# Antibody Fv substitutions against a PepSY domain-containing protein

The surface covered by this antibody Fv consisted mostly of β-strands, bordered by loops and a little helix, and mixed hydrophobic with polar side chains. It belonged to a PepSY domain-containing protein from Lactobacillaceae. All structures and outcomes here were computational predictions, not assay results.

Target sequence: MGNLATVTPAETMKLVSLFRKNGFRGEYASIAHCETGGEDYTVVMVDAKTSVKGLFHASLADHTIQFQHVITN

Starting Fv: VH: QVQLQQPGAELVKPGASVKLSCKASGYSFKYSDFNWVKQRPGQGLEWIGNVKPYRNTINYNEKFKNKATLTVDTSSSTAYMQLSSLTSDDSAFYYCVRNYPNGLRYWGQGTLVTVSA VL: EIVMTQAAPSVPVTPGESVSISCRSSKSLLQYFGLTLLNWFLQRPGQSPQLLIYRISMRASGVPDRFSGSGSETAFTLRTSRVEAEDVGVYYCMQGVEYPYTFGSGTKLELK

Modelled complex:
């Protein structure tokens, strides 16, 4: 066993709300826990205008979002 | 309580190298970016580069690519910058800056490097 | 690289006065996802820089509400109302949109 728990619809809704409250815009390509049992998430957004993907770290506990970098293929 | 601990001063000779340390405490070393900023006394700020520990990525300002070498040691929560081939132009304050959660949020007190014969 | 210009090298003020500090970028800082990484720092005499404002208008934790930021794509303003003695120092803007990150040259706020 060692799989990260799946992000629930409730967590997704809270994260999307947090991103929108902070003015971030885009589509959500993935949302995952950073580690088992953690309250931290990695979020991949796709910019609607450019299709550029960006990696974010978010904490629901701290209500924080940090842009990490653009994802280049 | 996030703290970045840097030595206060380093006195070095021209042509030598120095390795500056930045010990981080508090939350999440892994998801922080560690940035280095140069400020000559009475002058403005220059970004040198950063290290992102979670993917071990390093980005340099081209001006410093042949002067500075950035590393991190995640086991000790310490970021390092080595400055090589020191000249009087390298005499400055060097700040370590933690970029988490809100941009260049946490600044060390800086290390004053003095290059003198 | 993006050049950040602070046209005023210093601004003399009287305590209690409101003041605005301007910063312009050579390129639009509008980025993906609605993200605009324009920050403001205060460096008080003998101290390291302190983050005041991030993403144009967000006050950092512990920063008094008399500080505010505004702006758009290439033109940005930091405003402080009712200036206090502790507000003396050099104010820098910075872009974090693309490498290398760059700072403005600074605007010194001085008491008259």
């Amino acid at each position: 066993m060692g799989n990260l728990a799946t992000v629930t619809p409730a967590e997704t809704m809270k994260l999307v709300s947090l991103f929108r409250k902070n003015g971030f815009r885009g589509e959500y390509a993935s949302i995952a826990h950073c580690e088992t049992g953690g309250e931290d998430y990695t979020v991949v957004m796709v910019d609607a205008k450019t299709s550029v993907k960006g990696l974010f770290h978010a904490s629901l506990a701290d209500h924080t979002i940090q842009f990490q970098h653009v994802i280049t293929n | 309580q996030v703290q970045l601990q840097q030595p206060g001063a380093e006195l070095v000779k021209p042509g030598a190298s120095v390795k500056l340390s930045c010990k981080a405490s508090g939350y999440s070393f892994k998801y922080s970016d560690f940035n280095w900023v140069k400020q000559r006394p009475g002058q403005g700020l220059e970004w040198i580069g950063n290290v992102k520990p979670y993917r071990n990525t390093i980005n340099y300002n081209e001006k410093f690519k042949n002067k500075a070498t950035l590393t991190v040691d995640t086991s000790s929560s310490t970021a390092y910058m080595q400055l090589s081939s020191l000249t009087s132009d390298d005499s400055a304050f060097y700040y370590c800056v933690r970029n988490y959660p809100n941009g260049l949020r946490y600044w060390g007190q800086g290390t004053l490097v003095t290059v003198s014969a | 690289e993006i050049v950040m210009t602070q046209a005023a090298p210093s601004v003399p003020v009287t305590p209690g006065e409101s003041v605005s500090i301007s910063c312009r970028s050579s390129k639009s800082l509008l980025q993906y996802f609605g993200l605009t990484l324009l920050n403001w720092f205060l460096q008080r005499p003998g101290q390291s820089p302190q983050l005041l404002i991030y993403r144009i208008s967000m006050r950092a934790s512990g920063v008094p509400d008399r500080f505010s930021g505004s702006g758009s794509e290439t033109a940005f303003t930091l405003r402080t109302s009712r200036v206090e003695a502790e507000d003396v120092g050099v104010y820098y803007c910075m872009q974090g949109v693309e490498y290398p990150y760059t700072f403005g040259s600074g605007t010194k706020l001085e008491l008259k």

Numbering is sequential along each chain. Binder residues are marked VH or VL, and unmarked residues belong to the target. Each mutant was made from, and compared with, the best design so far, called the incumbent.

## 1. VH N99Q / VL F33I

For predicted binding, VH N99Q / VL F33I was strongly detrimental. The VH N99 backbone had hydrogen-bonded to Q66. VL F33 had nestled among M45, V52, F56, F67 and their neighbors, its backbone bonding to R25 and D47. The mutant could not be placed reliably, leaving its contacts unknown.

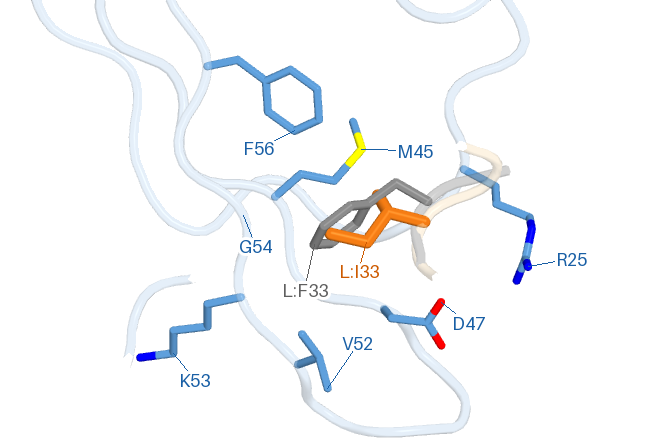
VL F33I is shown with the old side chain gray, the new one orange, and target residues including M45, V52 and F56 blue. These views use one predicted model apiece and draw its polar contacts as dashes; the text counts only contacts that most of the models share.

## 2. VH P101M

The VH P101M mutant was predicted to bind more tightly and became the incumbent. Proline had rested on T64, whereas the longer, flexible methionine also reached N22 and I65. Elsewhere, VH F29 gained packing against D40, H57 and A58. The added packing apparently outweighed lost hydrogen bonds to H57, Q66 and Q68.

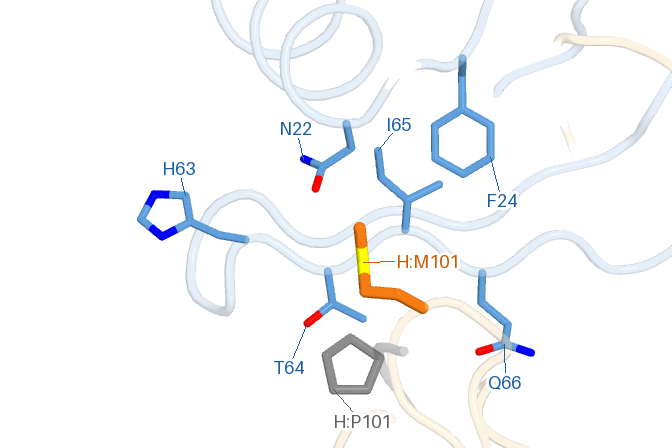
VH P101M is shown near N22, T64 and I65, with the old binder laid onto the new pose.

## 3. VH F29L / VL F33M

The computed effect of VH F29L / VL F33M was highly unfavorable for binding. VH L29 lost the phenylalanine's patch around H57. VL M33 kept the backbone hydrogen bonds but no longer lay against V52, K53 or F67, suggesting that a flexible chain filled this site less well than a ring.

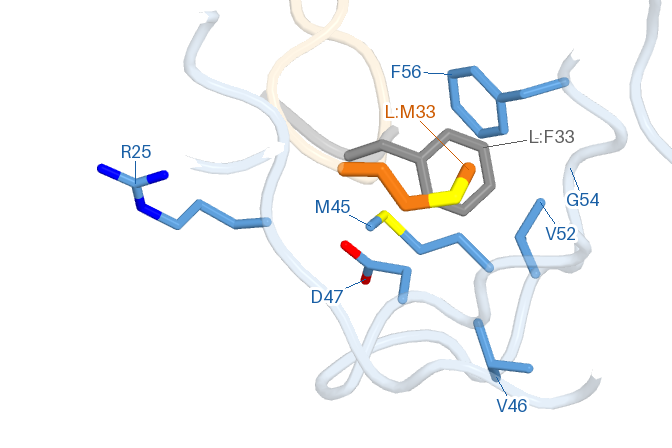
VL F33M is shown among R25, M45, D47 and F56.

## 4. VH Y100S/N102Q / VL F33Y

Introducing VH Y100S/N102Q / VL F33Y brought a steep decline in predicted binding. VH Y100 and VH N102 had hydrogen-bonded to the backbones of H63 and F67, respectively. The added hydroxyl at VL 33 may have suited its largely hydrophobic site poorly, but no dependable structure emerged to show this.

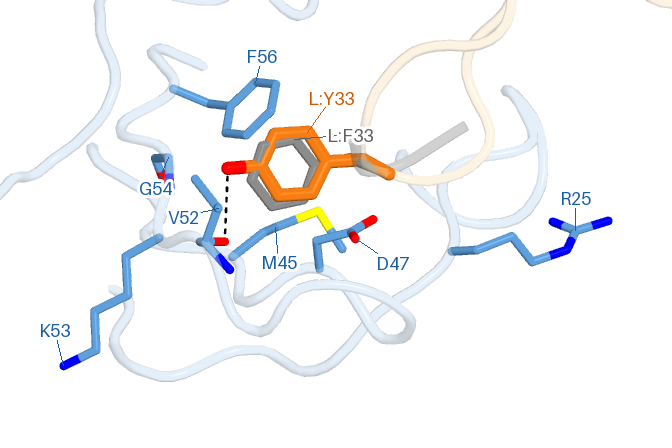
VL F33Y is shown with M45, V52, G54 and F56.

## 5. VH F29S/Y54T/Y100T

The modelled interface after VH F29S/Y54T/Y100T was far less stable. Small polar side chains replaced aromatic rings, probably leaving too little surface to pack. VH S29 and VH T54 lost their hold on the H57 area, while VH T100 gave up H63 and T64 and only grazed Q66.

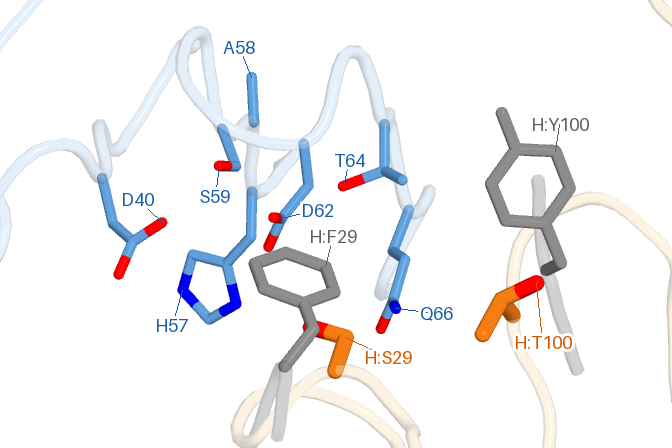
VH F29S/Y100T is shown near D40, H57, T64 and Q66.

## 6. VH K52E/N102R

Placed in the incumbent, VH K52E/N102R seemed very unfavorable to predicted binding. VH E52 lost a faint contact with Q68. VH R102 stayed against F67 but left Q66, and its hydrogen bond moved from the F67 backbone to that of Q68, perhaps because arginine is longer.

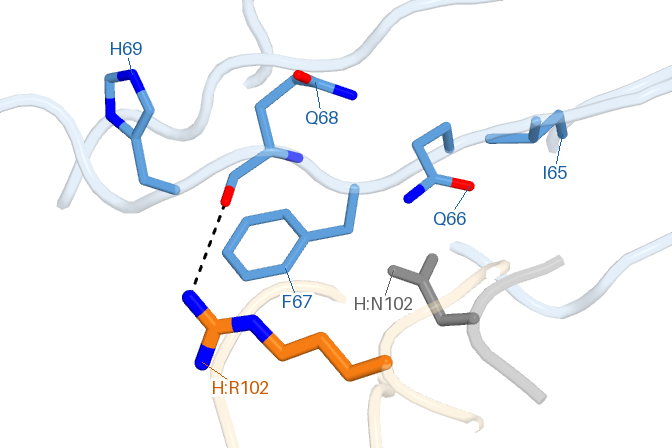
VH N102R is shown beside Q66, F67 and Q68.

## 7. VH M101R/N102Y / VL M58N

For computed binding, VH M101R/N102Y / VL M58N was severely detrimental. VH R101 merely brushed N22 and I65, where methionine had packed. VH Y102 met F24 in place of Q66 and F67, forfeiting the backbone hydrogen bond, and VL N58 lost a marginal contact with N22.

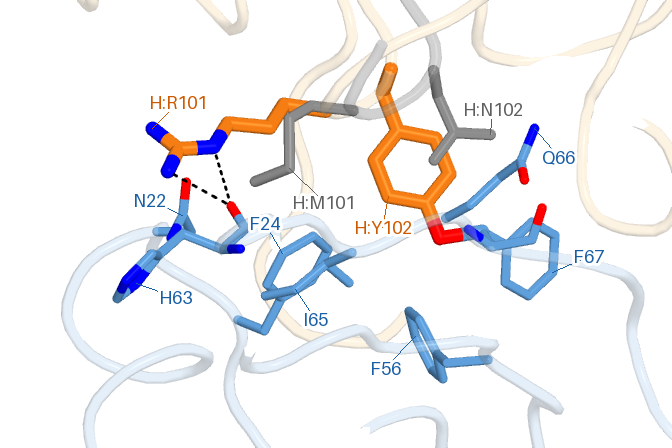
VH M101R/N102Y is shown with N22, F24, I65 and F67.

## 8. VH Y100P/N102G

The VH Y100P/N102G mutant was expected to bind much less tightly than the incumbent. Neither proline nor glycine has a side chain that can hydrogen-bond, and the links to the H63 and F67 backbones disappeared. Both substitutions could also have reshaped CDR-H3.

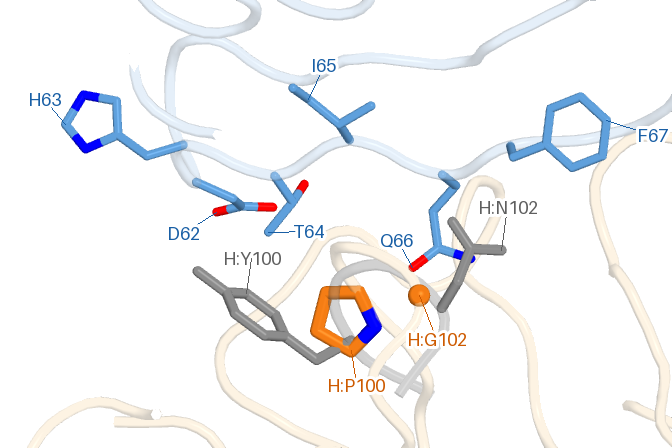
VH Y100P/N102G is shown alongside H63, T64, Q66 and F67.

## 9. VH K52H/R55Y

The predicted effect of VH K52H/R55Y was favorable for binding, and both substitutions were carried forward. VH R55 had made no lasting contact, but tyrosine lay across T42, L55, H57 and Q68 and hydrogen-bonded to H57. VH H52, like the lysine, only skimmed Q68. New hydrogen bonds to C34, E35 and Q66 formed elsewhere, while VH F29 lost packing. A ring with a polar tip plausibly suited this mixed surface, although neither substitution was tested alone.

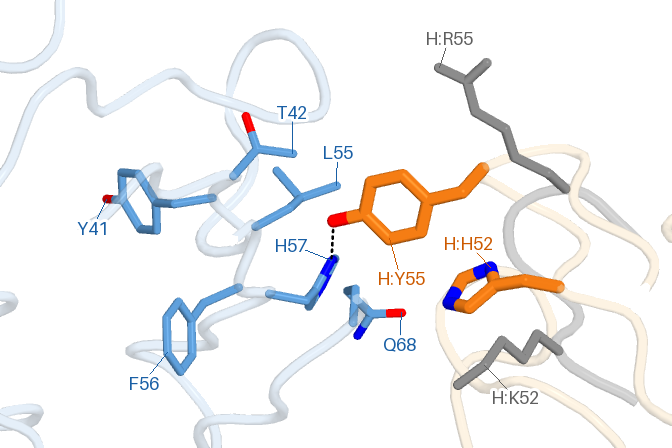
VH K52H/R55Y is shown with T42, L55, H57 and Q68.

## 10. VH Y55E/M101R

Introducing VH Y55E/M101R produced a large drop in modelled binding. VH E55 kept L55 and hydrogen-bonded to H69, but gave up T42, H57 and Q68. VH R101 retained methionine's contacts and added a bond to the H63 backbone. The lost ring was thus the more visible cost, though the effects were not separated.

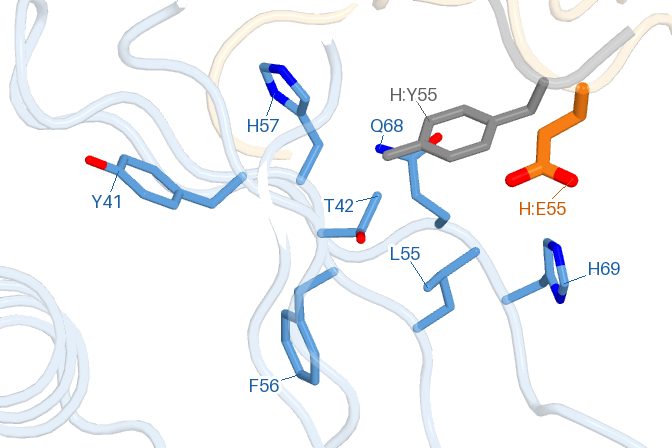
VH Y55E is shown near L55, H57 and H69.

## 11. VL R55S

After VL R55S, the interface was predicted to be less stable. Arginine had lain against F24 and hydrogen-bonded to the N22 backbone. Serine did neither, presumably because it was too short to reach.

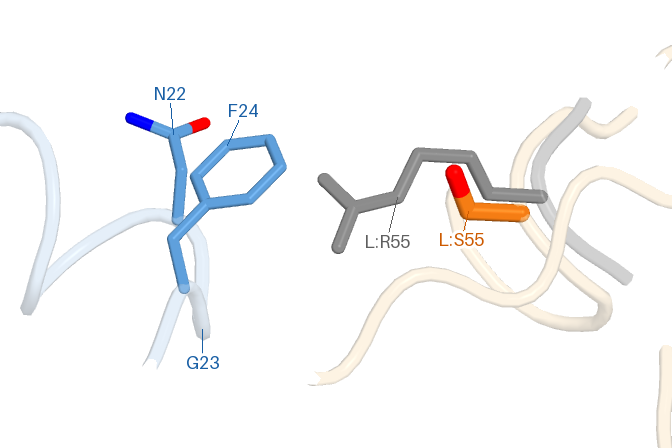
VL R55S is shown beside N22, G23 and F24.

## 12. VH K30E/N99S / VL G34T

In the incumbent, VH K30E/N99S / VL G34T appeared unfavorable to computed binding. VH E30 replaced a salt bridge to E35 with a likely repulsion, and VH S99 retained little contact with Q66. VL T34 gained a hydrogen bond to the G23 backbone, but neighboring VL F33 lost its bond to R25.

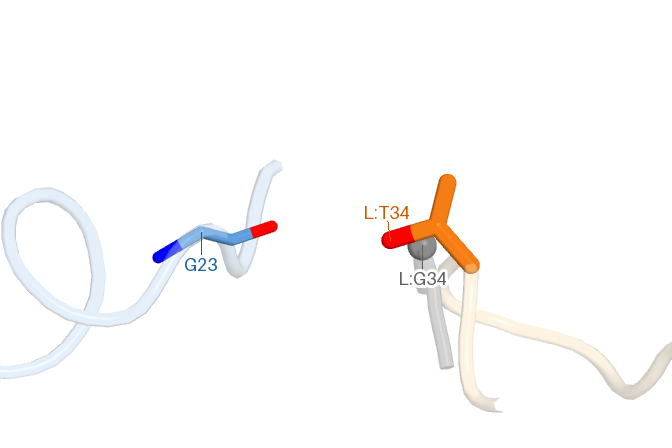
VL G34T is shown next to G23.

## 13. VH Y55E/N102F

For predicted binding, VH Y55E/N102F was very harmful. VH E55 traded tyrosine's broad footprint for H69. VH F102, whose ring cannot replace asparagine's hydrogen bond to the F67 backbone, settled against N22 and F24.

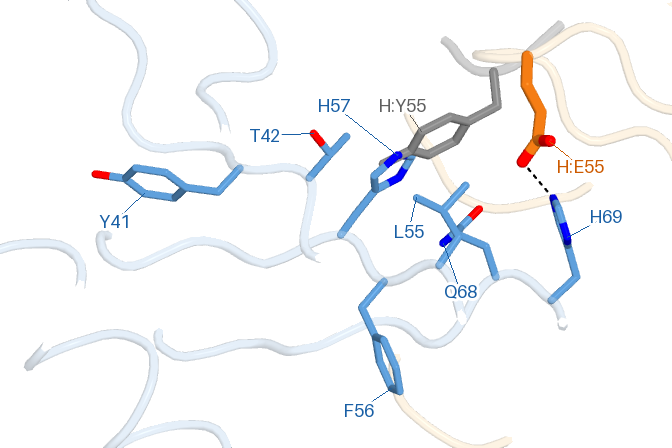
VH Y55E is shown with T42, H57, Q68 and H69.

## 14. VH N99Y / VL F33I/R55S

The VH N99Y / VL F33I/R55S mutant was computed to bind far less tightly than the incumbent. It added bulk beside Q66, removed the ring near M45 and F56, and repeated the serine that had been unfavorable alone. Its placement was too uncertain to reveal new contacts.

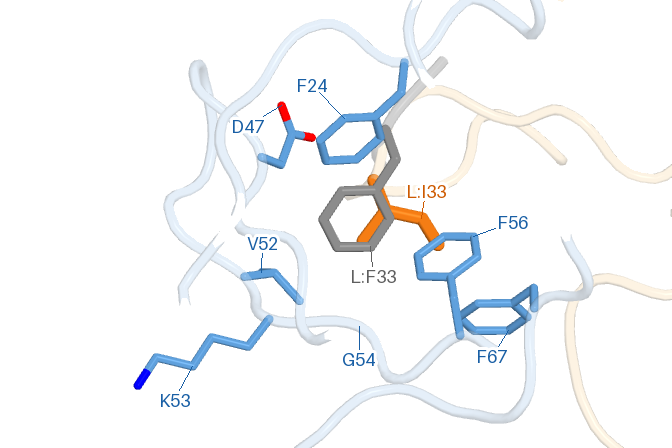
VL F33I is shown among D47, V52, F56 and F67.

## 15. VH S28T / VL Q31F/M58K

The modelled effect of VH S28T / VL Q31F/M58K was favorable for binding, making this mutant the incumbent. VL F31 leaned against F67, which glutamine had scarcely reached. VL K58 only grazed N22, and VH 28 had no persistent contact before or after. Aromatic packing was a plausible explanation, but no mutant isolated it.

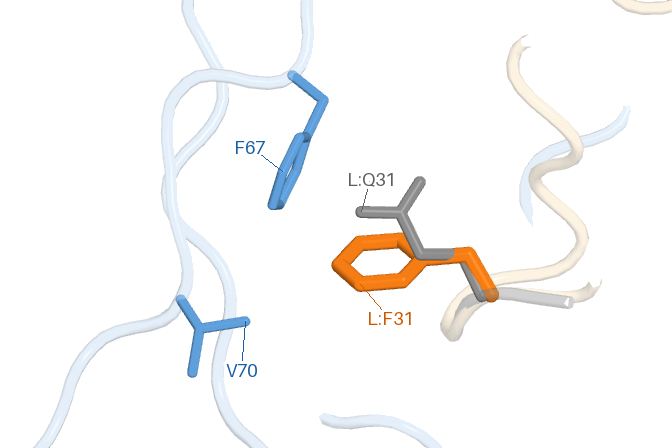
VL Q31F is shown beside F67 and V70.

## 16. VH D33L/N102H

Introducing VH D33L/N102H led to a decline in expected binding. VH L33 touched Q66 but could not hydrogen-bond to it as aspartate had. VH H102 left Q66 and the F67 backbone for F24. Packing apparently failed to compensate for the lost polar links.

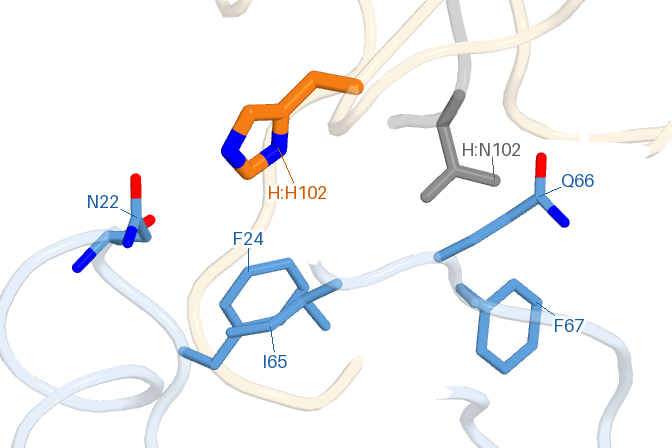
VH N102H is shown with F24, Q66 and F67.

## 17. VH R105M

The computed interface after VH R105M was less stable. Neither side chain engaged the target consistently, so direct contacts did not explain the result. VH N99 lost Q66 while VH M101 gained N22 and I65, hinting at a shift in CDR-H3.

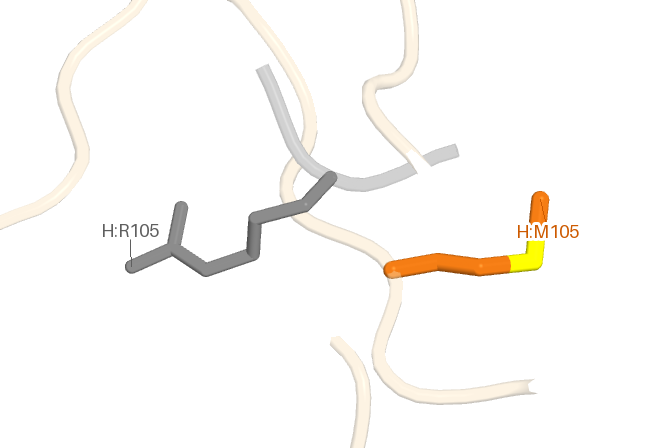
VH R105M is shown with no target residue close enough to draw.

## The final design and what the predictions favored

Mutant 15 was the overall best, with predicted binding far better than the start. It carried VH S28T/K52H/R55Y/P101M and VL Q31F/M58K.

Final Fv: VH: QVQLQQPGAELVKPGASVKLSCKASGYTFKYSDFNWVKQRPGQGLEWIGNVHPYYNTINYNEKFKNKATLTVDTSSSTAYMQLSSLTSDDSAFYYCVRNYMNGLRYWGQGTLVTVSA VL: EIVMTQAAPSVPVTPGESVSISCRSSKSLLFYFGLTLLNWFLQRPGQSPQLLIYRISKRASGVPDRFSGSGSETAFTLRTSRVEAEDVGVYYCMQGVEYPYTFGSGTKLELK

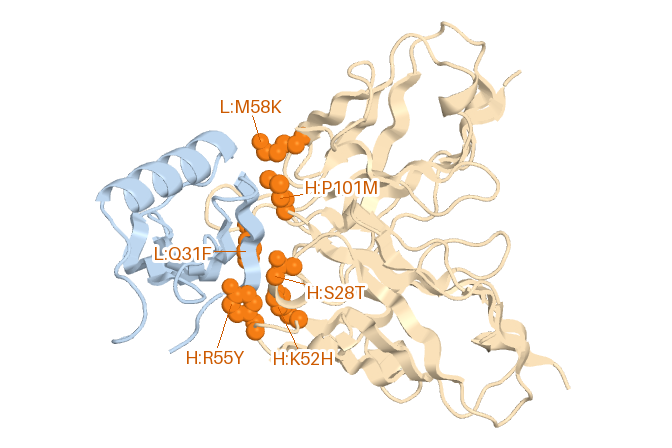
The final complex is shown with the target pale blue, the binder pale orange and the substituted side chains as orange spheres.

On VL, the predictions favored aromatic and hydrophobic cover: VL F33 in the site around M45, V52 and F56, flanked by VL F31, VL Y32 and VL L35. They also favored the long reach of VL R55 to N22 and F24.

On VH, they favored methionine at VH 101 by T64 and designs with tyrosine at VH 55 over L55 and H57, supported by the rings of VH Y31, VH Y54 and VH Y100. Polar partners completed the interface: VH K30 for E35, VH D33 for Q66, and the short amide of VH N102 for the F67 backbone.

The predictions disfavored every mutant that replaced VL F33 or VH N102, or put glutamate at VH 30 or VH 55, or arginine at VH 101, although these changes always came with others. VL R55S and VH R105M were each disfavored alone, the latter showing that a position without direct target contact could still matter.